The target is a MoaD/ThiS family protein from Flavobacteriales, or possibly one domain of it.

Target sequence: MPTKVLSFGMLSEITGSEFSVSAEDTKALESELFDRFPKLSEIKFAIAVNKKIVHEKTPLSQTDEIALMPPYSGG

The binder is a 118-residue nanobody (VHH), numbered sequentially rather than by an antibody scheme.

Starting design: QVQLVESGGGLVQPGGSLRLSCAASGFTFSRYIMNWYRQVPGQGLEWVTSIDTGGTTYYADSVKGRFTVSRDNPKSTVSLQMNSLKPEDTGVYYCMALTYGETLEAHWGQGTQVTVSS

The site on the target includes strand residues F8, A48 and M69, loop residues G9, K51 and I53, helical residues M10 and E13, and the C-terminal tail from P70 to G75. At the start, the binder's framework lies against target G9, M10 and E13, CDR1 and CDR2 meet the tail, and CDR3 reaches across target F8, K51, I53 and M69. All structures and binding effects here are computed, not measured.

## Variant 1: positions 33, 50 and 52

The model suggests that I to V at position 33, S to R at 50 and D to N at 52 together leave affinity far lower than before. In the starting design, binder I33 (CDR1) and D52 (CDR2) rest against target Y72, D52 hydrogen-bonds to target S73, and binder S50 has no steady contact. The variant cannot be placed reliably on the target. A long arginine may crowd the tail, but the changes cannot be judged separately.

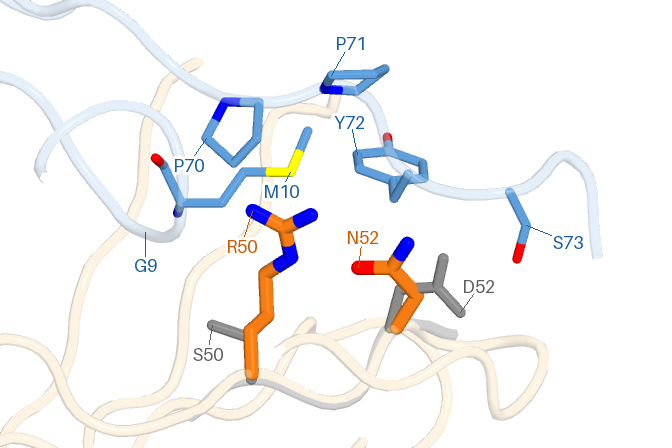
S to R at position 50 and D to N at 52, overlaid on the earlier pose near target Y72 and S73, with old side chains gray, new ones orange and target residues blue. In every panel, a dashed line is a polar contact in that particular model; some don't hold up in repeat predictions, and the text doesn't count them.

## Variant 2: position 35

N to E at position 35 is expected to improve binding greatly. The asparagine in CDR1 has no lasting contact, whereas glutamate hydrogen-bonds to target Y72, and binder A106 now meets target F8. The longer side chain probably brings a good hydrogen-bond acceptor within reach of the target. This becomes the best design so far.

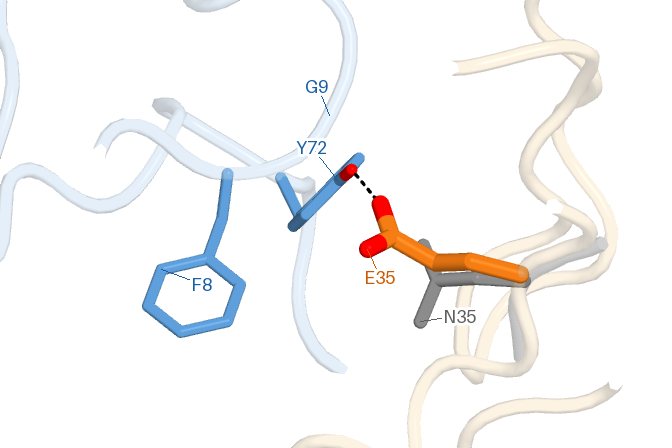
N to E at position 35, with target F8, G9 and Y72.

## Variant 3: position 56

If T to S at position 56 were made, binding would probably be about the same. Either residue at this CDR2 position only grazes target S73, so the threonine's methyl group seems to contribute little. The change is not kept.

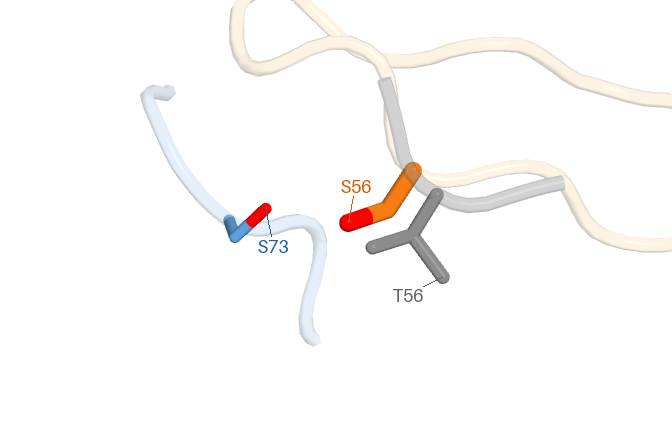
T to S at position 56, with target S73.

## Variant 4: positions 33, 53 and 102

For I to L at position 33, T to V at 53 and E to D at 102, the predicted call is worse binding. Binder L33 still leans on target Y72, and D102 in CDR3 preserves the backbone hydrogen bond with target I53. In CDR2, valine replaces the threonine's hydrogen bond to the target G75 backbone with packing against target G74. The missing hydroxyl is a plausible cause, though it is not isolated here. None of the changes is kept.

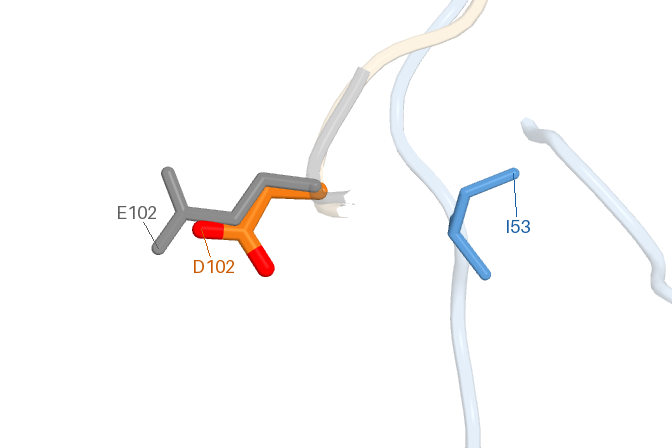
E to D at position 102, with target I53.

## Variant 5: positions 33, 35 and 100

Together, I to L at position 33, E to Y at 35 and Y to M at 100 are predicted to make the binder bind far worse. No dependable pose emerges. The variant gives up the glutamate that bonds to target Y72, along with the CDR3 tyrosine that covers target I53, M69 and Y72 and bonds to the target P70 backbone. Either loss could matter, as could the leucine or the added bulk at 35. The best design so far stands.

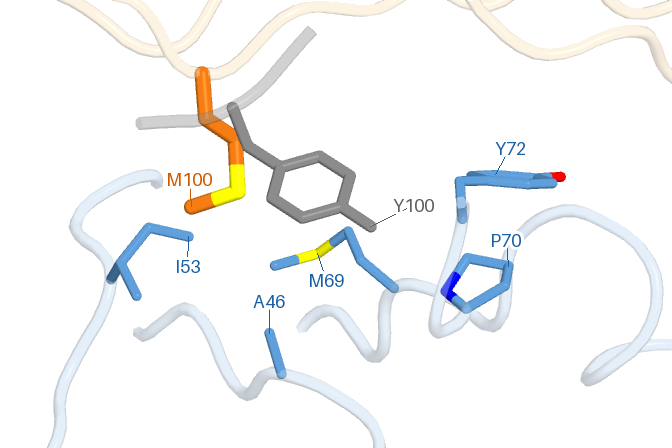
Y to M at position 100, overlaid on the earlier pose near target I53, M69, P70 and Y72.

## Variant 6: position 54

The model suggests that G to T at position 54 leaves affinity about where it was. This CDR2 glycine skims target S73 and G75, and threonine skims only S73. Binder D52 loses a hydrogen bond to target S73 at little apparent cost. The position seems to have room for a small side chain, but glycine stays.

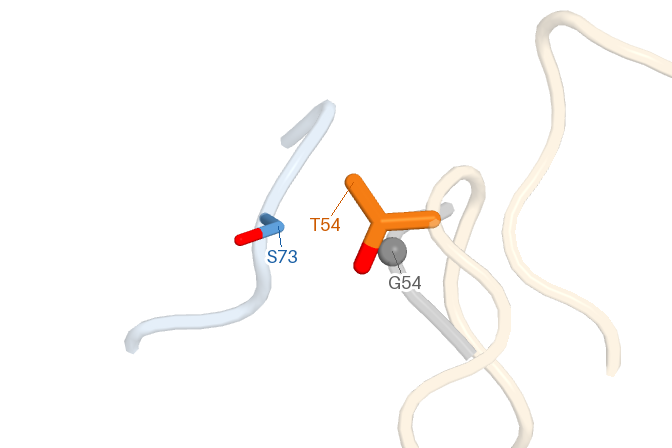
G to T at position 54, with target S73.

## Variant 7: position 104

L to E at position 104 is expected to weaken binding. The CDR3 leucine packs against target F8, K51 and M69 and forms a backbone hydrogen bond with K51. Glutamate keeps the K51 and M69 contacts and adds a salt bridge to K51, but loses F8. The salt bridge probably cannot repay the cost of putting a charge on a largely hydrophobic patch. Leucine stays.

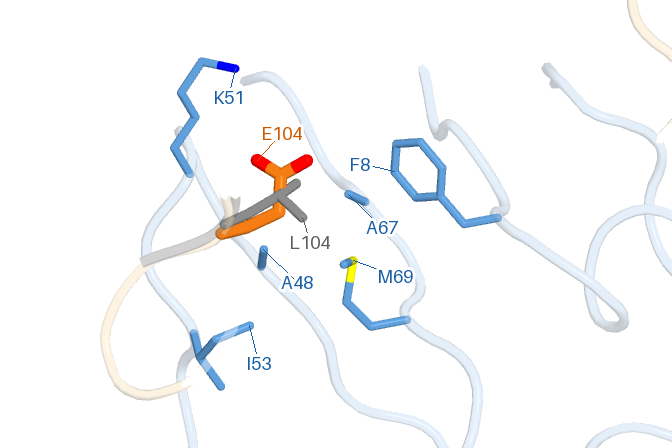
L to E at position 104, with target F8, K51 and M69.

## Variant 8: position 101

If G to L at position 101 were made, binding would probably be essentially unchanged. The CDR3 glycine only brushes target I53, while leucine rests on target G75. Binder D52 and T53 gain packing on the tail, but hydrogen bonds from binder L45 to target S17 and from binder D52 to target S73 disappear. Gains and losses may cancel, and the change is not kept.

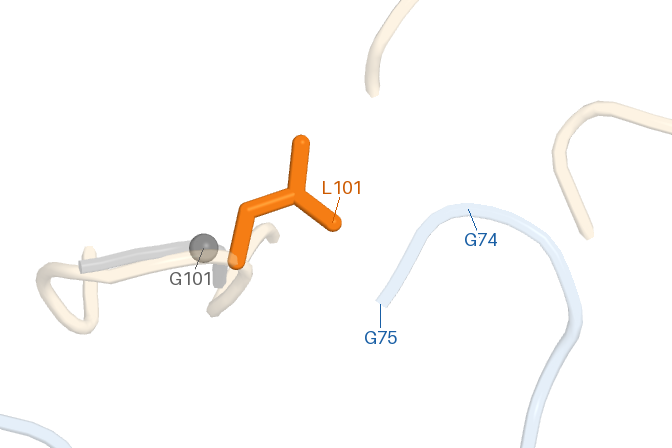
G to L at position 101, with target G74 and G75.

## Variant 9: positions 98, 100 and 101

For L to I at position 98, Y to W at 100 and G to T at 101, all in CDR3, the predicted call is better binding. Isoleucine sits on target F8 as leucine did, and threonine lightly touches target G74 and G75. Tryptophan keeps target I53 and M69, giving up the tyrosine's Y72 contact and P70 hydrogen bond to pack against target P70 and G75.

Binder I33 and D52 gain packing along the tail, while hydrogen bonds go from binder E35 to target Y72, D52 to target S73 and E102 to target I53. Broader packing may outweigh these losses, although no single change can take the credit. All three carry forward.

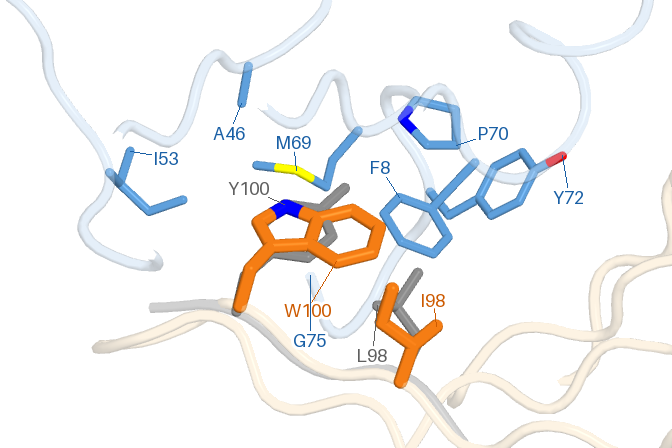
Y to W at position 100 and L to I at 98, with target F8, I53, M69, P70 and G75.

## Variant 10: position 52

D to I at position 52 is predicted to make the binder bind worse. Aspartate lies against target S73 and hydrogen-bonds to its backbone. Isoleucine cannot make that bond and contacts target Y72 instead, while binder I33 and T53 lose packing on target S73 or G74. A polar side chain here likely helps hold the tail in place, and aspartate stays.

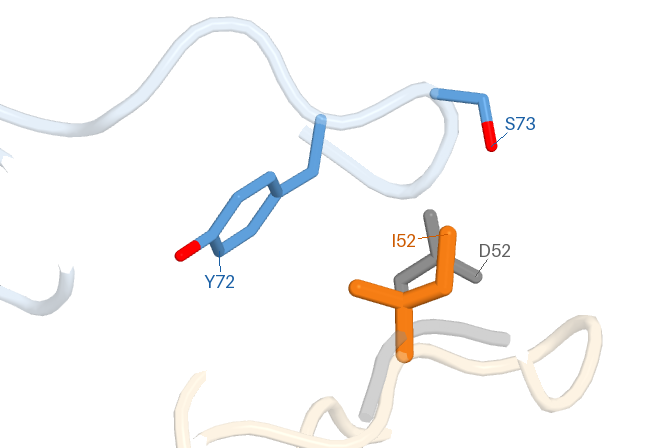
D to I at position 52, with target Y72 and S73.

## Variant 11: position 100

The model suggests that W to T at position 100 leaves affinity far lower than before. Tryptophan spans target I53, M69, P70 and G75, whereas threonine reaches only M69. Binder E35, D52 and T53 pick up hydrogen bonds to the tail, but these apparently cannot replace a broad ring over a hydrophobic surface. Tryptophan stays.

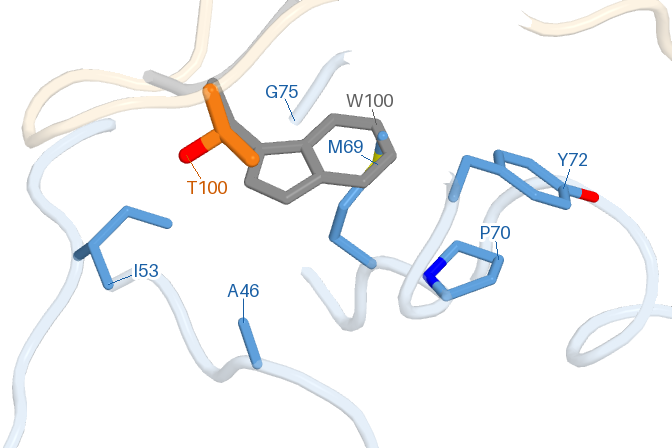
W to T at position 100, with target I53, M69, P70 and G75.

## Variant 12: position 53

T to A at position 53 is expected to weaken binding greatly. In the best design so far, binder T53 hydrogen-bonds to the backbone and side chain of target S73 and packs against target G74. Alanine hardly reaches S73, and binder I33 and T99 also lose contacts with the tail. The threonine probably anchors this flexible stretch, so its effect extends beyond its own contacts. The change is dropped.

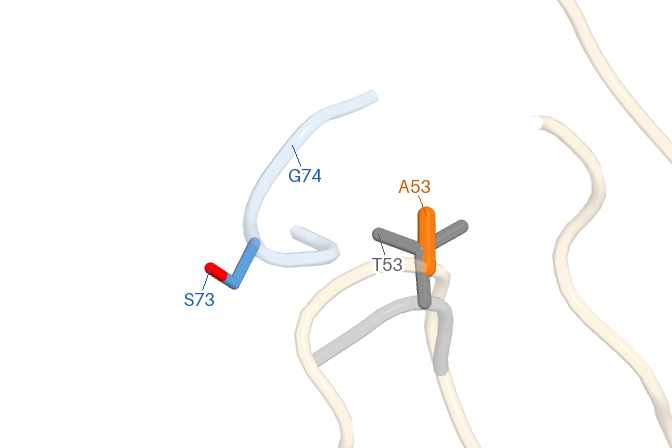
T to A at position 53, with target S73 and G74.

## Variant 13: position 106

If A to Y at position 106 were made, binding would probably be much improved. By this stage the CDR3 alanine has no steady contact, whereas tyrosine packs against target F8. Binder L104 also gains target A48, and binder T53 bonds to the target G74 backbone. The ring likely fills unused space and extends the hydrophobic cover over F8. This becomes the best design so far.

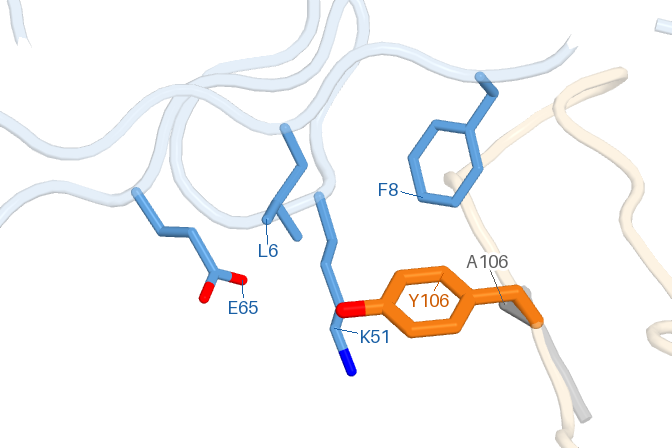
A to Y at position 106, with target L6, F8, K51 and E65.

## Variant 14: positions 31, 35 and 98

For R to S at position 31, E to N at 35 and I to L at 98, the predicted call is far worse binding. Serine in CDR1 loses the arginine's faint contact with target G74. Binder E35 by now bonds to the target G9 backbone, and asparagine loses that bond. Leucine leaves target F8 and, like the asparagine, merely grazes target Y72. Binder I33 and T53 also lose tail contacts. Several parts of the interface seem to loosen together, and nothing is kept.

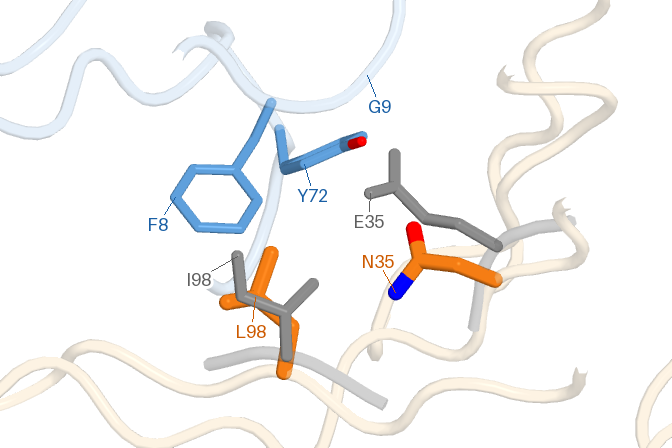
E to N at position 35 and I to L at 98, with target F8, G9 and Y72.

## Variant 15: position 58

Y to R at position 58 is predicted to make the binder bind worse. Both residues at this CDR2 position pack against target Y72, so the direct contact does not explain the result. Elsewhere, hydrogen bonds from binder E35 to target G9 and from binder L45 to target S17 are lost, which may reflect a shifted pose. Tyrosine stays.

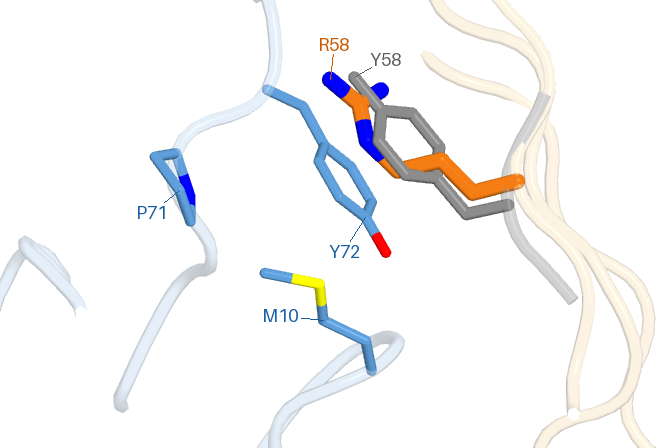
Y to R at position 58, with target M10, P71 and Y72.

## Variant 16: position 33

The model suggests that I to H at position 33 leaves affinity lower than before. Isoleucine lies along target Y72, S73 and G74, while histidine touches Y72 and G75. Binder E35 and D52 gain contacts with target Y72, but binder T53 loses its backbone-to-backbone bond with target S73 and its packing on G74. The polar ring probably seats the tail less well, and the change is dropped.

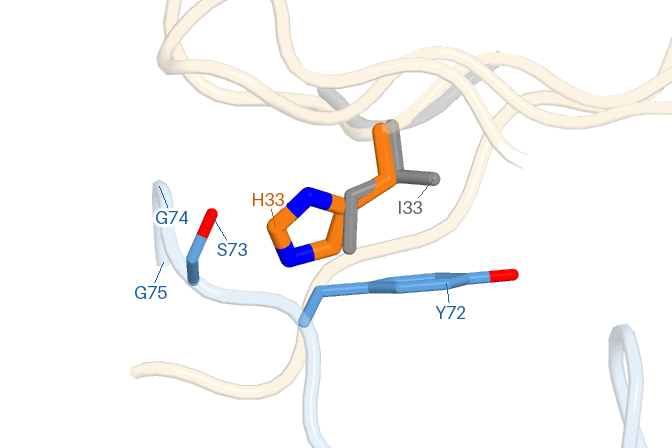
I to H at position 33, with target Y72, S73, G74 and G75.

## Variant 17: position 35

E to N at position 35, on its own, is expected to weaken binding. The hydrogen bond to the target G9 backbone goes, leaving only a glancing contact with target Y72. As in variant 2, glutamate's reach and charge seem to suit this spot. The drop is smaller than in variant 14, suggesting that the changes at 31 or 98 add to the loss there. Glutamate stays.

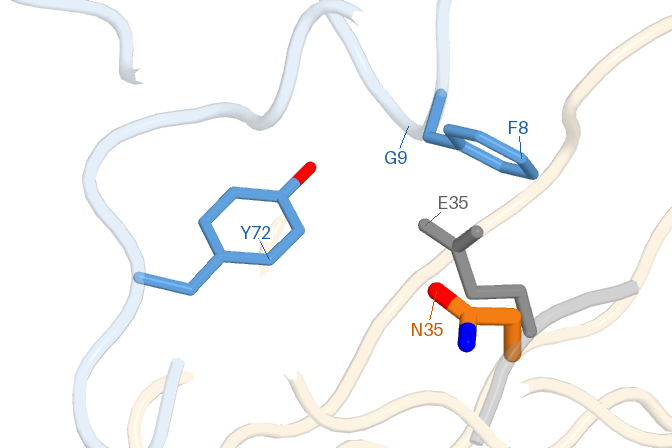
E to N at position 35, with target F8, G9 and Y72.

## The final design

The best design overall is variant 13, which has a confidently modelled interface and is predicted to bind far better than the start. It carries N to E at position 35, L to I at 98, Y to W at 100, G to T at 101 and A to Y at 106.

Final sequence: QVQLVESGGGLVQPGGSLRLSCAASGFTFSRYIMEWYRQVPGQGLEWVTSIDTGGTTYYADSVKGRFTVSRDNPKSTVSLQMNSLKPEDTGVYYCMAITWTETLEYHWGQGTQVTVSS

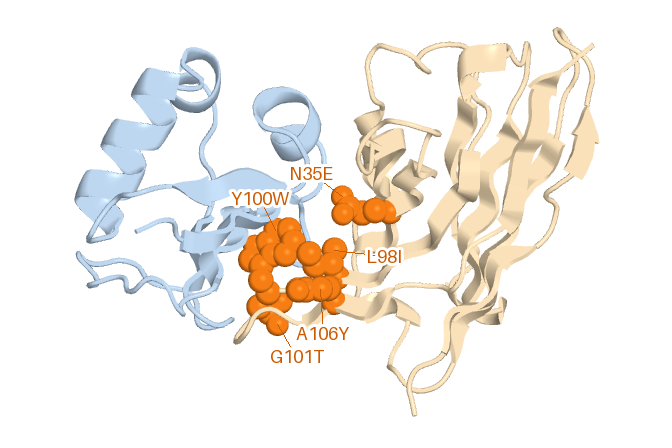
The final complex, with the target pale blue, the binder pale orange and side chains that differ from the start as orange spheres.

## What this target wants from a binder

The predictions favor hydrophobic cover from CDR3. Binder M96, I98 and Y106 gather on target F8, L104 covers target A48, K51 and M69, and W100 spans target I53, M69, P70 and G75. Large aromatics are preferred at 100 and 106, and a nonpolar side chain at 104.

Along the target's tail, they favor polar groups backed by packing: aspartate at binder position 52 and threonine at 53 for hydrogen bonds, isoleucine at 33 beneath target Y72 to G74, and tyrosine at 58 against target Y72. Glutamate is preferred at 35, where it finally joins binder Y37 in bonding to the target G9 backbone. Framework W47 covers target G9, M10 and E13, but neither it nor Y37 is varied.

Binder positions 54, 56 and 101 appear tolerant of the changes tried. The predictions argue against shrinking 100 or 106, removing the polar groups at 52 or 53, returning to asparagine at 35, and placing histidine at 33 or arginine at 58. They also disfavor trading hydrophobic packing at 104 for a salt bridge.